Designing a minibinder against a Pam3 plug gp18 domain protein

The target was a cyanophage baseplate Pam3 plug gp18 domain-containing protein from Bacillales.

Target sequence: MHIEIIKEEIPYRFEMELAKELFTFEVHYNKRYDFFTIGIEKDGQVIVVGEKVVLDSPLFYALNDKRLPKVTITPKDNSGSETRITFENLGETVLLEIGGLL

Starting binder sequence: MIEVKEYKNSIEITIPVKDKDEAFEIGDNIADILAEYGYPPKEPSLIITTYDEEKGIVKIRQFKNPDDAGEEDEELQ

In silico complex, binder last:
Amino acid sequence: MHIEIIKEEIPYRFEMELAKELFTFEVHYNKRYDFFTIGIEKDGQVIVVGEKVVLDSPLFYALNDKRLPKVTITPKDNSGSETRITFENLGETVLLEIGGLL
Amino acid sequence: MIEVKEYKNSIEITIPVKDKDEAFEIGDNIADILAEYGYPPKEPSLIITTYDEEKGIVKIRQFKNPDDAGEEDEELQ
């Protein structure tokens, strides 16, 4: 299971239910340095303005905030050969994988 | 007042802001500065921007490696 990112529509917001809780995500792309950021809100409250999306690094893992999703969201390379996330490979060989769901 | 703290494996910038719109604008600008002058964006460095509405601050943290984000770090003098 993964989160679909529509690169052609960035920047955009979308809602998603994770572990029976509703979240709003906001996706941005830094063209100058070739990286994505994801922000997250819950109940109209901004928790993260933006976190750089890094291969094998679970989103929001460094934060100790009870409002964050109770699942892991980890960018994973499904090809075995990628070394970083780029505009080209996100949504292709690299996917935002959801773990910890029941 | 803008506060800058440098740690062995991370940089922390705290900036007072009036609302979430300013937090987004300032956070985006500081993230660009950290990407250019901090840890290189082609490396597995991590940048996280958070907004604390109660304190009226935005905090931008850059870690040399994502693994450093979950560990205590030593503040440099």

Every structure and outcome here reflects a prediction model's view of the interface, and none was measured in a laboratory.

1. According to the model, I47K/I48K likely weakened binding relative to the reference (the best design so far, here the starting binder). Ile47 had formed a backbone hydrogen bond with target Lys52, pairing a binder strand with a target strand. The binder shifted, and Lys47 bonded to the backbone of target Gly50 instead. Lys48 stayed against target Glu51 and Leu63, adding a salt bridge to Glu51 and contact with target Tyr61, but these apparently did not repay the disturbed pairing. Both mutations were dropped.

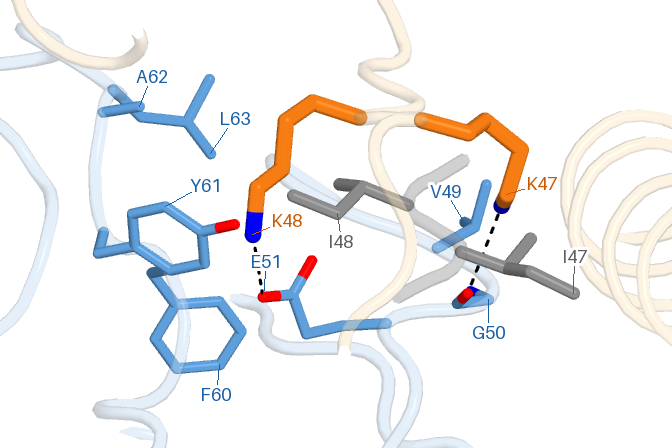
I47K and I48K near target Gly50, Glu51, Tyr61 and Leu63, with old side chains gray, new ones orange and target residues blue. These views use one predicted model apiece and draw its polar contacts as dashes; the text counts only contacts that most of the models share.

2. With P41Y/I47V, the complex was predicted to form much less readily. Binder Pro41 had rested against target Tyr33 and made a backbone hydrogen bond to target Lys52, whereas Tyr41 held no lasting contact. Val47 preserved the strand pairing. Losing the rigid loop proline was the more visible suspect, although the mutations were not separated. The reference stayed.

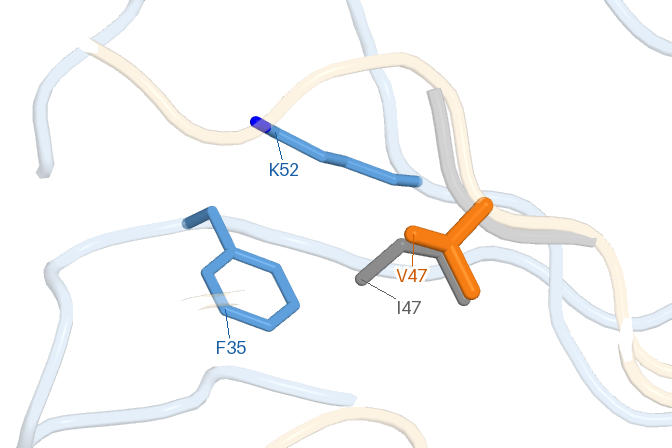
I47V beside target Phe35 and Lys52.

3. Next came F24Y/I30V/E43P/T49I, probably tighter than the reference in the prediction. On the binder's first helix, Tyr24 kept the phenylalanine's contact with target Val49, reached target Glu26 and hydrogen-bonded to target Glu41, as its added hydroxyl allows. Ile49 retained the backbone bonds to target Val49 and Gly50 and now lay against both, a plausible benefit of a nonpolar side chain that favors strands. Val30 and Pro43 made no steady contact. No single mutation could be credited, and all four entered the reference.

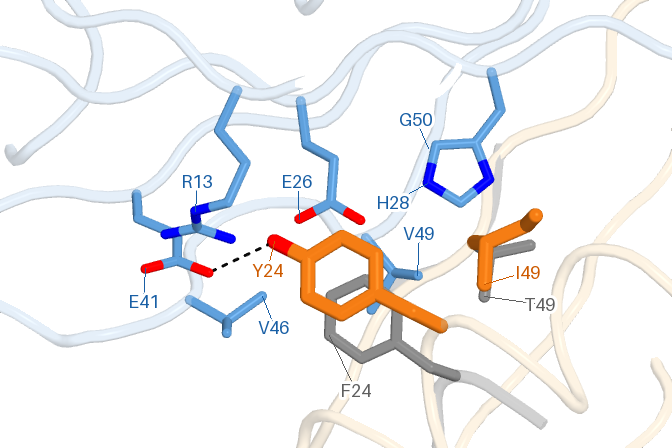
F24Y and T49I with target Glu26, Glu41, Val49 and Gly50.

4. The model suggested that N65R/E72P enhanced binding. Both positions lay in binder loops and had no steady target contact before or after, so the contacts did not explain the gain. A less negative charge or a stiffer loop may have contributed. This variant became the reference.

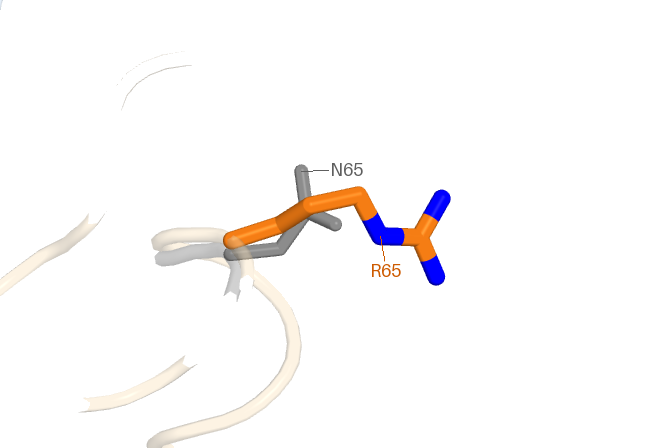
N65R, with no target residue close enough to be drawn.

5. After I2V/L46K, the complex was expected to form far less readily. Binder position 2 was away from the target. On the pairing strand, Leu46 had leaned on target Glu51, and Lys46 added a salt bridge there, plus hydrogen bonds to target Ser57 and the Lys52 backbone. However, binder Pro66 lost its backbone bond to target Tyr61. New polar bonds need not help, since charged groups must shed water to make them. The variant was discarded.

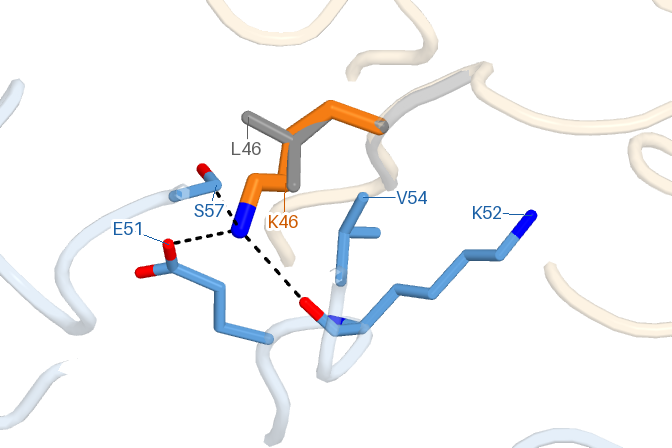
L46K among target Glu51, Lys52, Val54 and Ser57.

6. For D28R/A31L/I49K/P66L, the prediction was much looser binding than the reference. The model could not place the binder reliably, so only the former contacts were informative. Asp28 had hydrogen-bonded to target His28, Ala31 had grazed target Phe35, Ile49 had covered target Val49 and Gly50, and Pro66 had met target Val54, Ser57 and Tyr61. A charge at the nonpolar position 49 was one of several possible causes. None was kept.

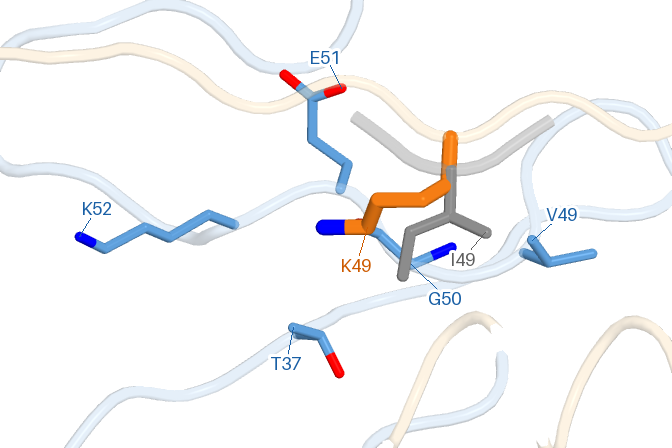
I49K near target Thr37, Val49 and Gly50.

7. By the model's account, Y24R/D28T/P44H/I48Y likely diminished binding greatly, and again no dependable arrangement emerged. The mutations replaced the binder's hydrogen-bonding partners for target Glu41 and His28, the proline touching target Val54, and the isoleucine against target Glu51 and Leu63. With so much of the interface altered, blame could not be assigned. The reference was unchanged.

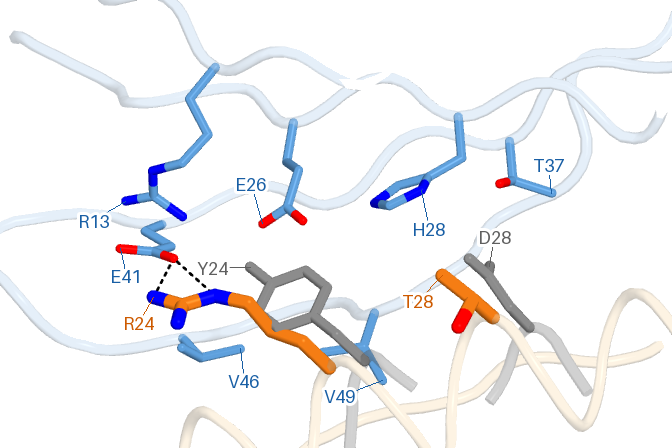
Y24R and D28T near target Glu26, His28, Glu41 and Val49.

8. A binder carrying Y51W/A69P was predicted to form its complex much less readily. Trp51 touched target Val46 just as the tyrosine had. In the binder's second helix, Ala69 had sat against target Tyr61, but Pro69 did not, and nearby Pro66 lost target Ser57 and Tyr61. Proline lacks the amide hydrogen used in helical bonding, so it may have distorted this segment. Neither mutation was retained.

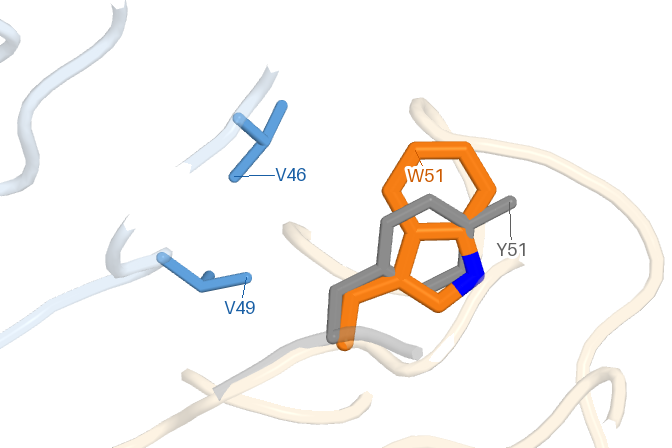
Y51W beside target Val46 and Val49.

9. K20Q/Y24R/E36S/L46V was computed to be far looser than the reference. Gln20 escaped a like-charge encounter with target Arg13 but gave up a salt bridge to target Glu41. Arg24 also let go of Glu41, pairing with target Glu26 and bonding to target His28, which binder Asp28 released. Ser36 lost the glutamate's bonds to target Arg32 and Tyr33, while Val46 still touched target Glu51. The arginine's new bonds apparently could not offset these losses, and the variant was rejected.

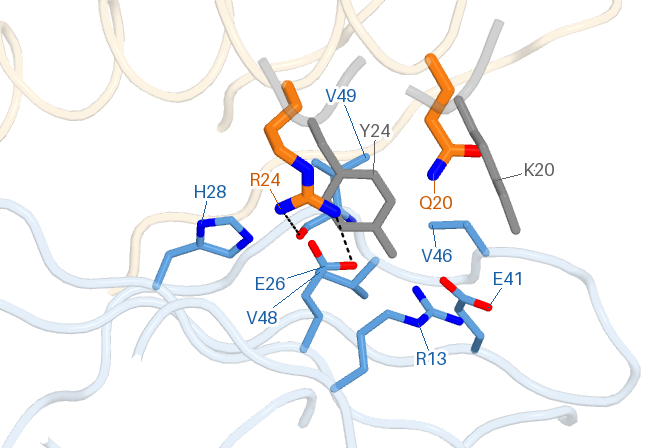
Y24R and K20Q with target Arg13, Glu26, His28 and Glu41.

10. In the model, A35M/I49Y likely reduced binding. Met35 met target Tyr33 and Phe35 as the alanine had, and Tyr49 kept the isoleucine's contacts. The differences lay nearby: binder Tyr24 left target Glu26 and Glu41 for His28, and binder Asp28 lost its bond to that histidine. The added bulk may have nudged the first helix out of position. The reference stood.

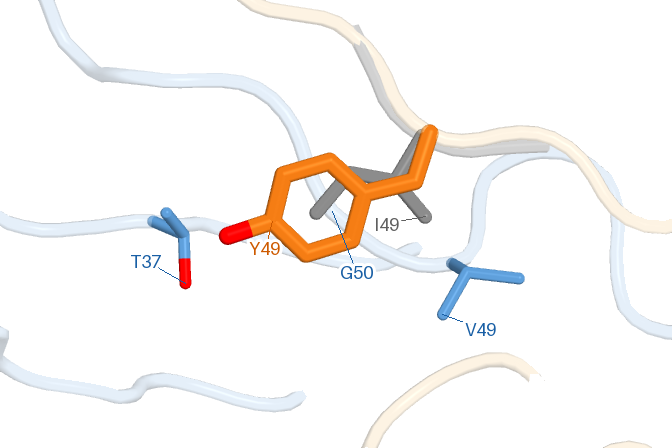
I49Y over target Thr37, Val49 and Gly50.

11. Given S45M/Y51V, the complex was expected to form much less readily. Binder Ser45 had made a backbone hydrogen bond to target Lys52, whereas Met45 made no stable contact. Val51 touched target Val46 and Val49 and gained a backbone bond to target Ile47, but the binder shifted and its own Ile47 unpaired from Lys52. The strand seemed to gain at one end at greater cost to the other. Both mutations were dropped.

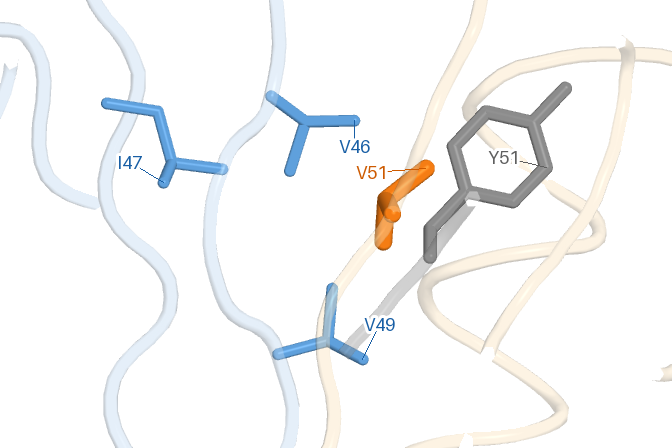
Y51V with target Val46, Ile47 and Val49.

12. With A23L/Y24F/D32K/E53A, the forecast was far looser binding than the reference, without a trustworthy docked structure. Binder Ala23 had only brushed target Val49, and Glu53 had no steady partner. Phe24 lacked the hydroxyl for target Glu41, though the starting binder had docked with phenylalanine there. Lys32 replaced an aspartate bonded to target Asn30 and Arg32, making repulsion from the arginine a plausible contributor. None was carried forward.

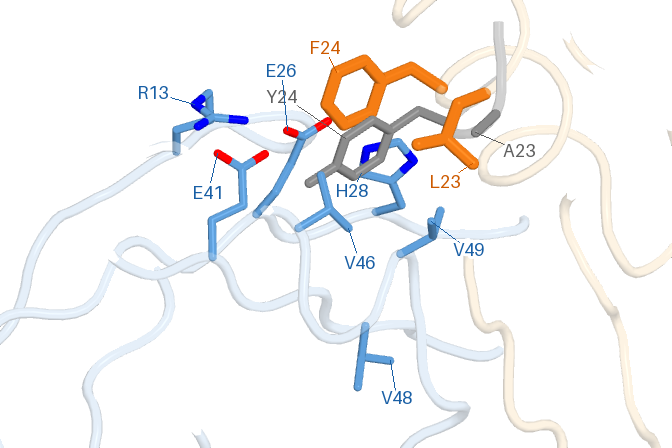
Y24F and A23L near target Glu26, Glu41 and Val49, with the variant laid onto the earlier design's pose.

13. The model indicated that Y24E/L46M/Y51W/R61Q sharply diminished binding. Glu24 still touched target Val49 but lost the bond to target Glu41 and put a negative charge beside target Glu26, a likely source of repulsion. Met46 only skimmed target Glu51 and Ser57, Trp51 stayed on target Val46, and Gln61 lost a faint contact with target Leu63. The reference remained.

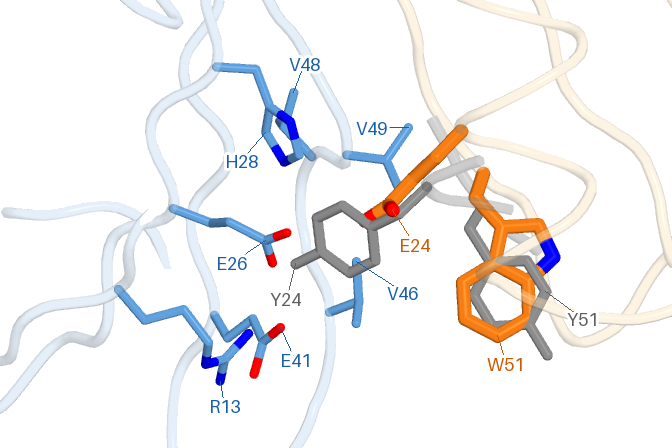
Y24E and Y51W near target Glu26, Glu41, Val46 and Val49.

14. Following I48V/Y51F, the complex was predicted to form far less readily. Val48 still met target Glu51 and Leu63, and Phe51 still met target Val46, so the contacts did not account for the drop. The mutations removed only a methylene group and a hydroxyl, suggesting that close fit or the binder's own fold was sensitive at one or both sites. The variant was set aside.

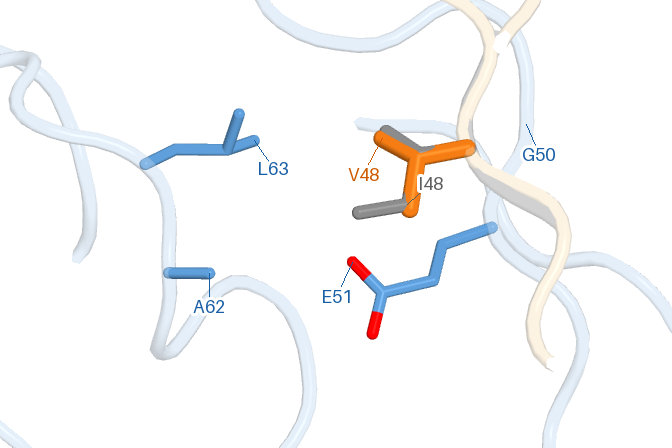
I48V against target Gly50, Glu51, Ala62 and Leu63.

15. D67E/D68S came out much looser than the reference in the model. In the binder's second helix, Asp67 had made a backbone hydrogen bond to target Tyr61, and Asp68 had lightly touched the same residue. Neither replacement kept a steady contact. Aspartates often stabilize the start of a helix, so the effect may have come through local shape. Both aspartates stayed.

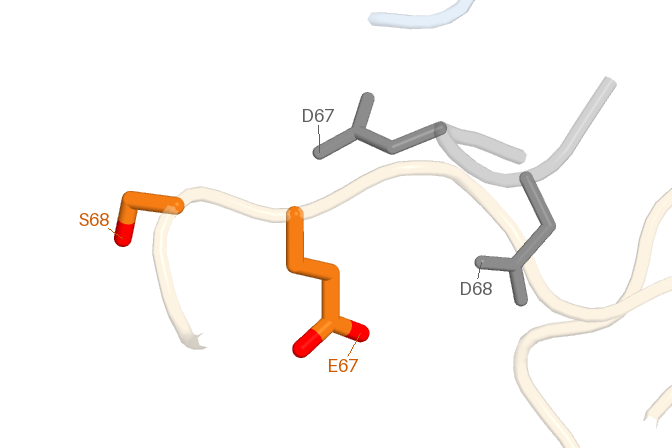
D67E and D68S, with the old binder laid onto the new pose and no target residue close enough to be drawn.

16. From the model's results, A35F/E36N/I47P/A69K likely weakened binding greatly, and no reliable complex appeared. Binder Ala35 and Glu36 had engaged the target patch of Arg32, Tyr33 and Phe35, and Ala69 had touched target Tyr61. Pro47 was a chemically clear hazard, since proline cannot donate a backbone hydrogen bond and this position paired with target Lys52, though it was not tested alone. All four were discarded.

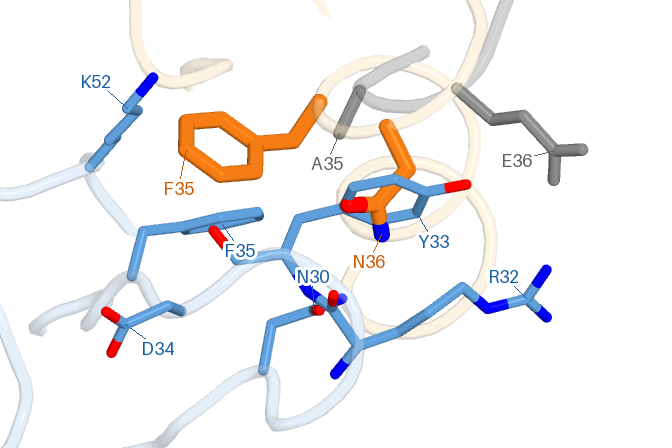
E36N and A35F near target Arg32, Tyr33 and Phe35, with the variant laid onto the earlier design's pose.

17. With L46H/I49M, the complex was expected to form about as readily as before. His46 hydrogen-bonded to target Glu51 and extended its contact to target Lys52 and Val54. Met49 preserved the backbone bonds and contacts with target Val49 and Gly50, consistent with a need for a nonpolar, nonaromatic side chain. The first helix gained some contacts and lost others. With no net advantage, the reference was kept.

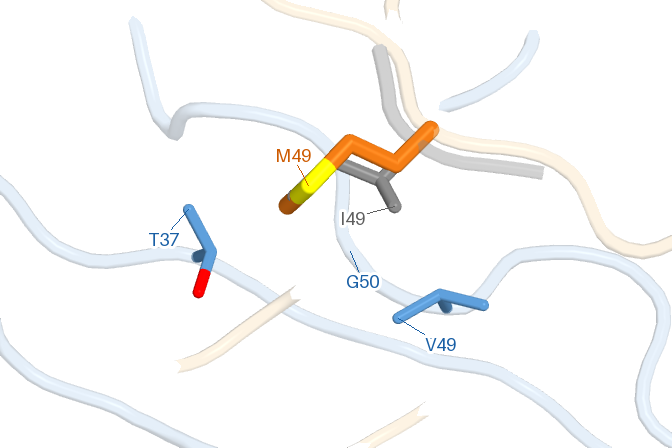
I49M over target Thr37, Val49 and Gly50.

18. I2V/P44E was modelled as probably tighter than the reference. Neither new residue held a steady target contact, and binder position 44 gave up touching target Val54, so any benefit seemed indirect. Binder Tyr24 gained a hydrogen bond to target Glu26 and contact with target Val46, and binder Lys20 moved clear of target Arg13, although binder Asp32 released target Asn30. The presence of I2V here suggested that L46K had been the liability in variant 5. This variant became the reference.

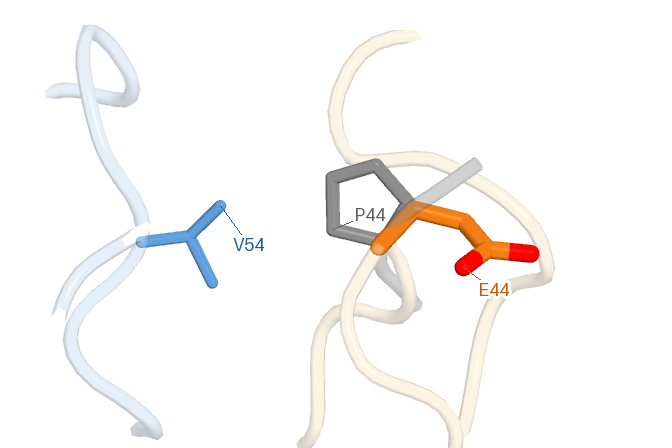
P44E near target Val54.

19. The model suggested that P43E/A69L greatly diminished binding. Binder Pro43 had grazed target Lys52 and Arg84, while Glu43 made no lasting contact despite those positive neighbors. Leu69 lost the alanine's seat on target Tyr61 and only brushed target Ser57 and Ala62. Binder Tyr24 also lost its bond to target Glu26. A floppier loop or excess bulk at position 69 could have been responsible. Neither mutation was kept.

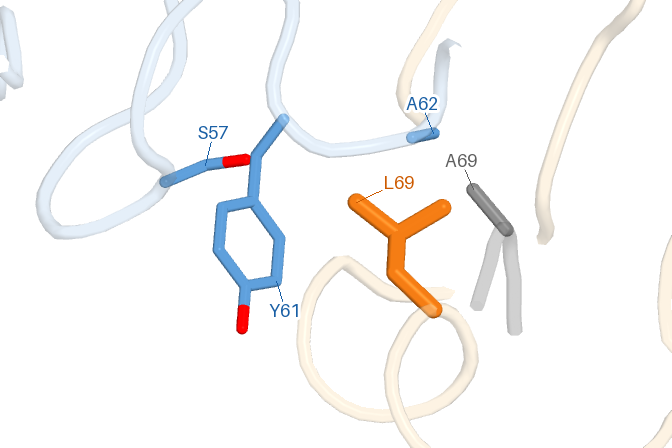
A69L near target Ser57, Tyr61 and Ala62.

The best design was variant 18, carrying I2V/F24Y/I30V/E43P/P44E/T49I/N65R/E72P. It was predicted to bind far better than the starting binder, with a confidently modelled interface.

Final binder sequence: MVEVKEYKNSIEITIPVKDKDEAYEIGDNVADILAEYGYPPKPESLIIITYDEEKGIVKIRQFKRPDDAGEPDEELQ

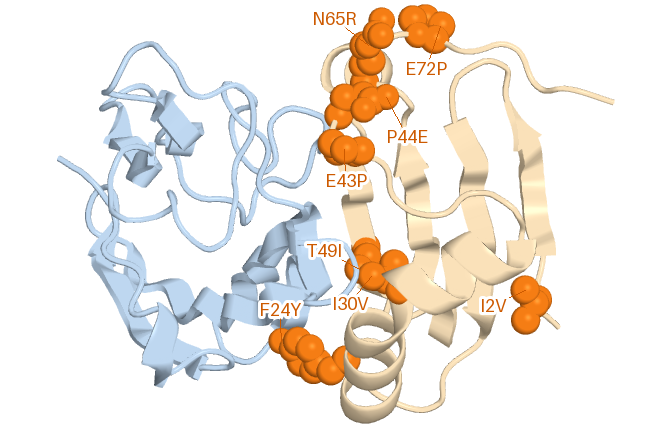
The whole final complex, with the target pale blue, the binder pale orange and side chains that differ from the start as orange spheres.

The predictions favored a binder strand paired with target Val49 to Lys52, held by backbone bonds from binder positions 45, 47 and 49. Along it, they favored isoleucine at 47, isoleucine at 48 against target Glu51 and Leu63, and isoleucine or perhaps methionine at 49. Position 46 appeared to accept leucine or histidine. Tyr51, against target Val46, seemed worth keeping, since every variant replacing it fared far worse, though each carried other mutations.

On the first helix, the predictions favored tyrosine at 24, whose ring covered target Val46 and Val49 while it hydrogen-bonded to target Glu26 and Glu41. Binder Lys20 supplied a positive partner for Glu41, and Asp28 a hydrogen bond to target His28. Compact binder residues, Ala31 and Pro41, suited target Tyr33 and Phe35. On the second helix, they favored Pro66, the two aspartates after it and a small Ala69 around target Tyr61. Several retained mutations lay outside direct contact, so loop shape probably mattered too.

The predictions argued against lysine or proline in the pairing strand, a charge at position 24, a positive charge facing target Arg32, and added bulk at 35 or 69. Because mutations always came in groups, these preferences remained inferences. Overall, the model favored preserving the strand pairing and the fit around it over adding salt bridges.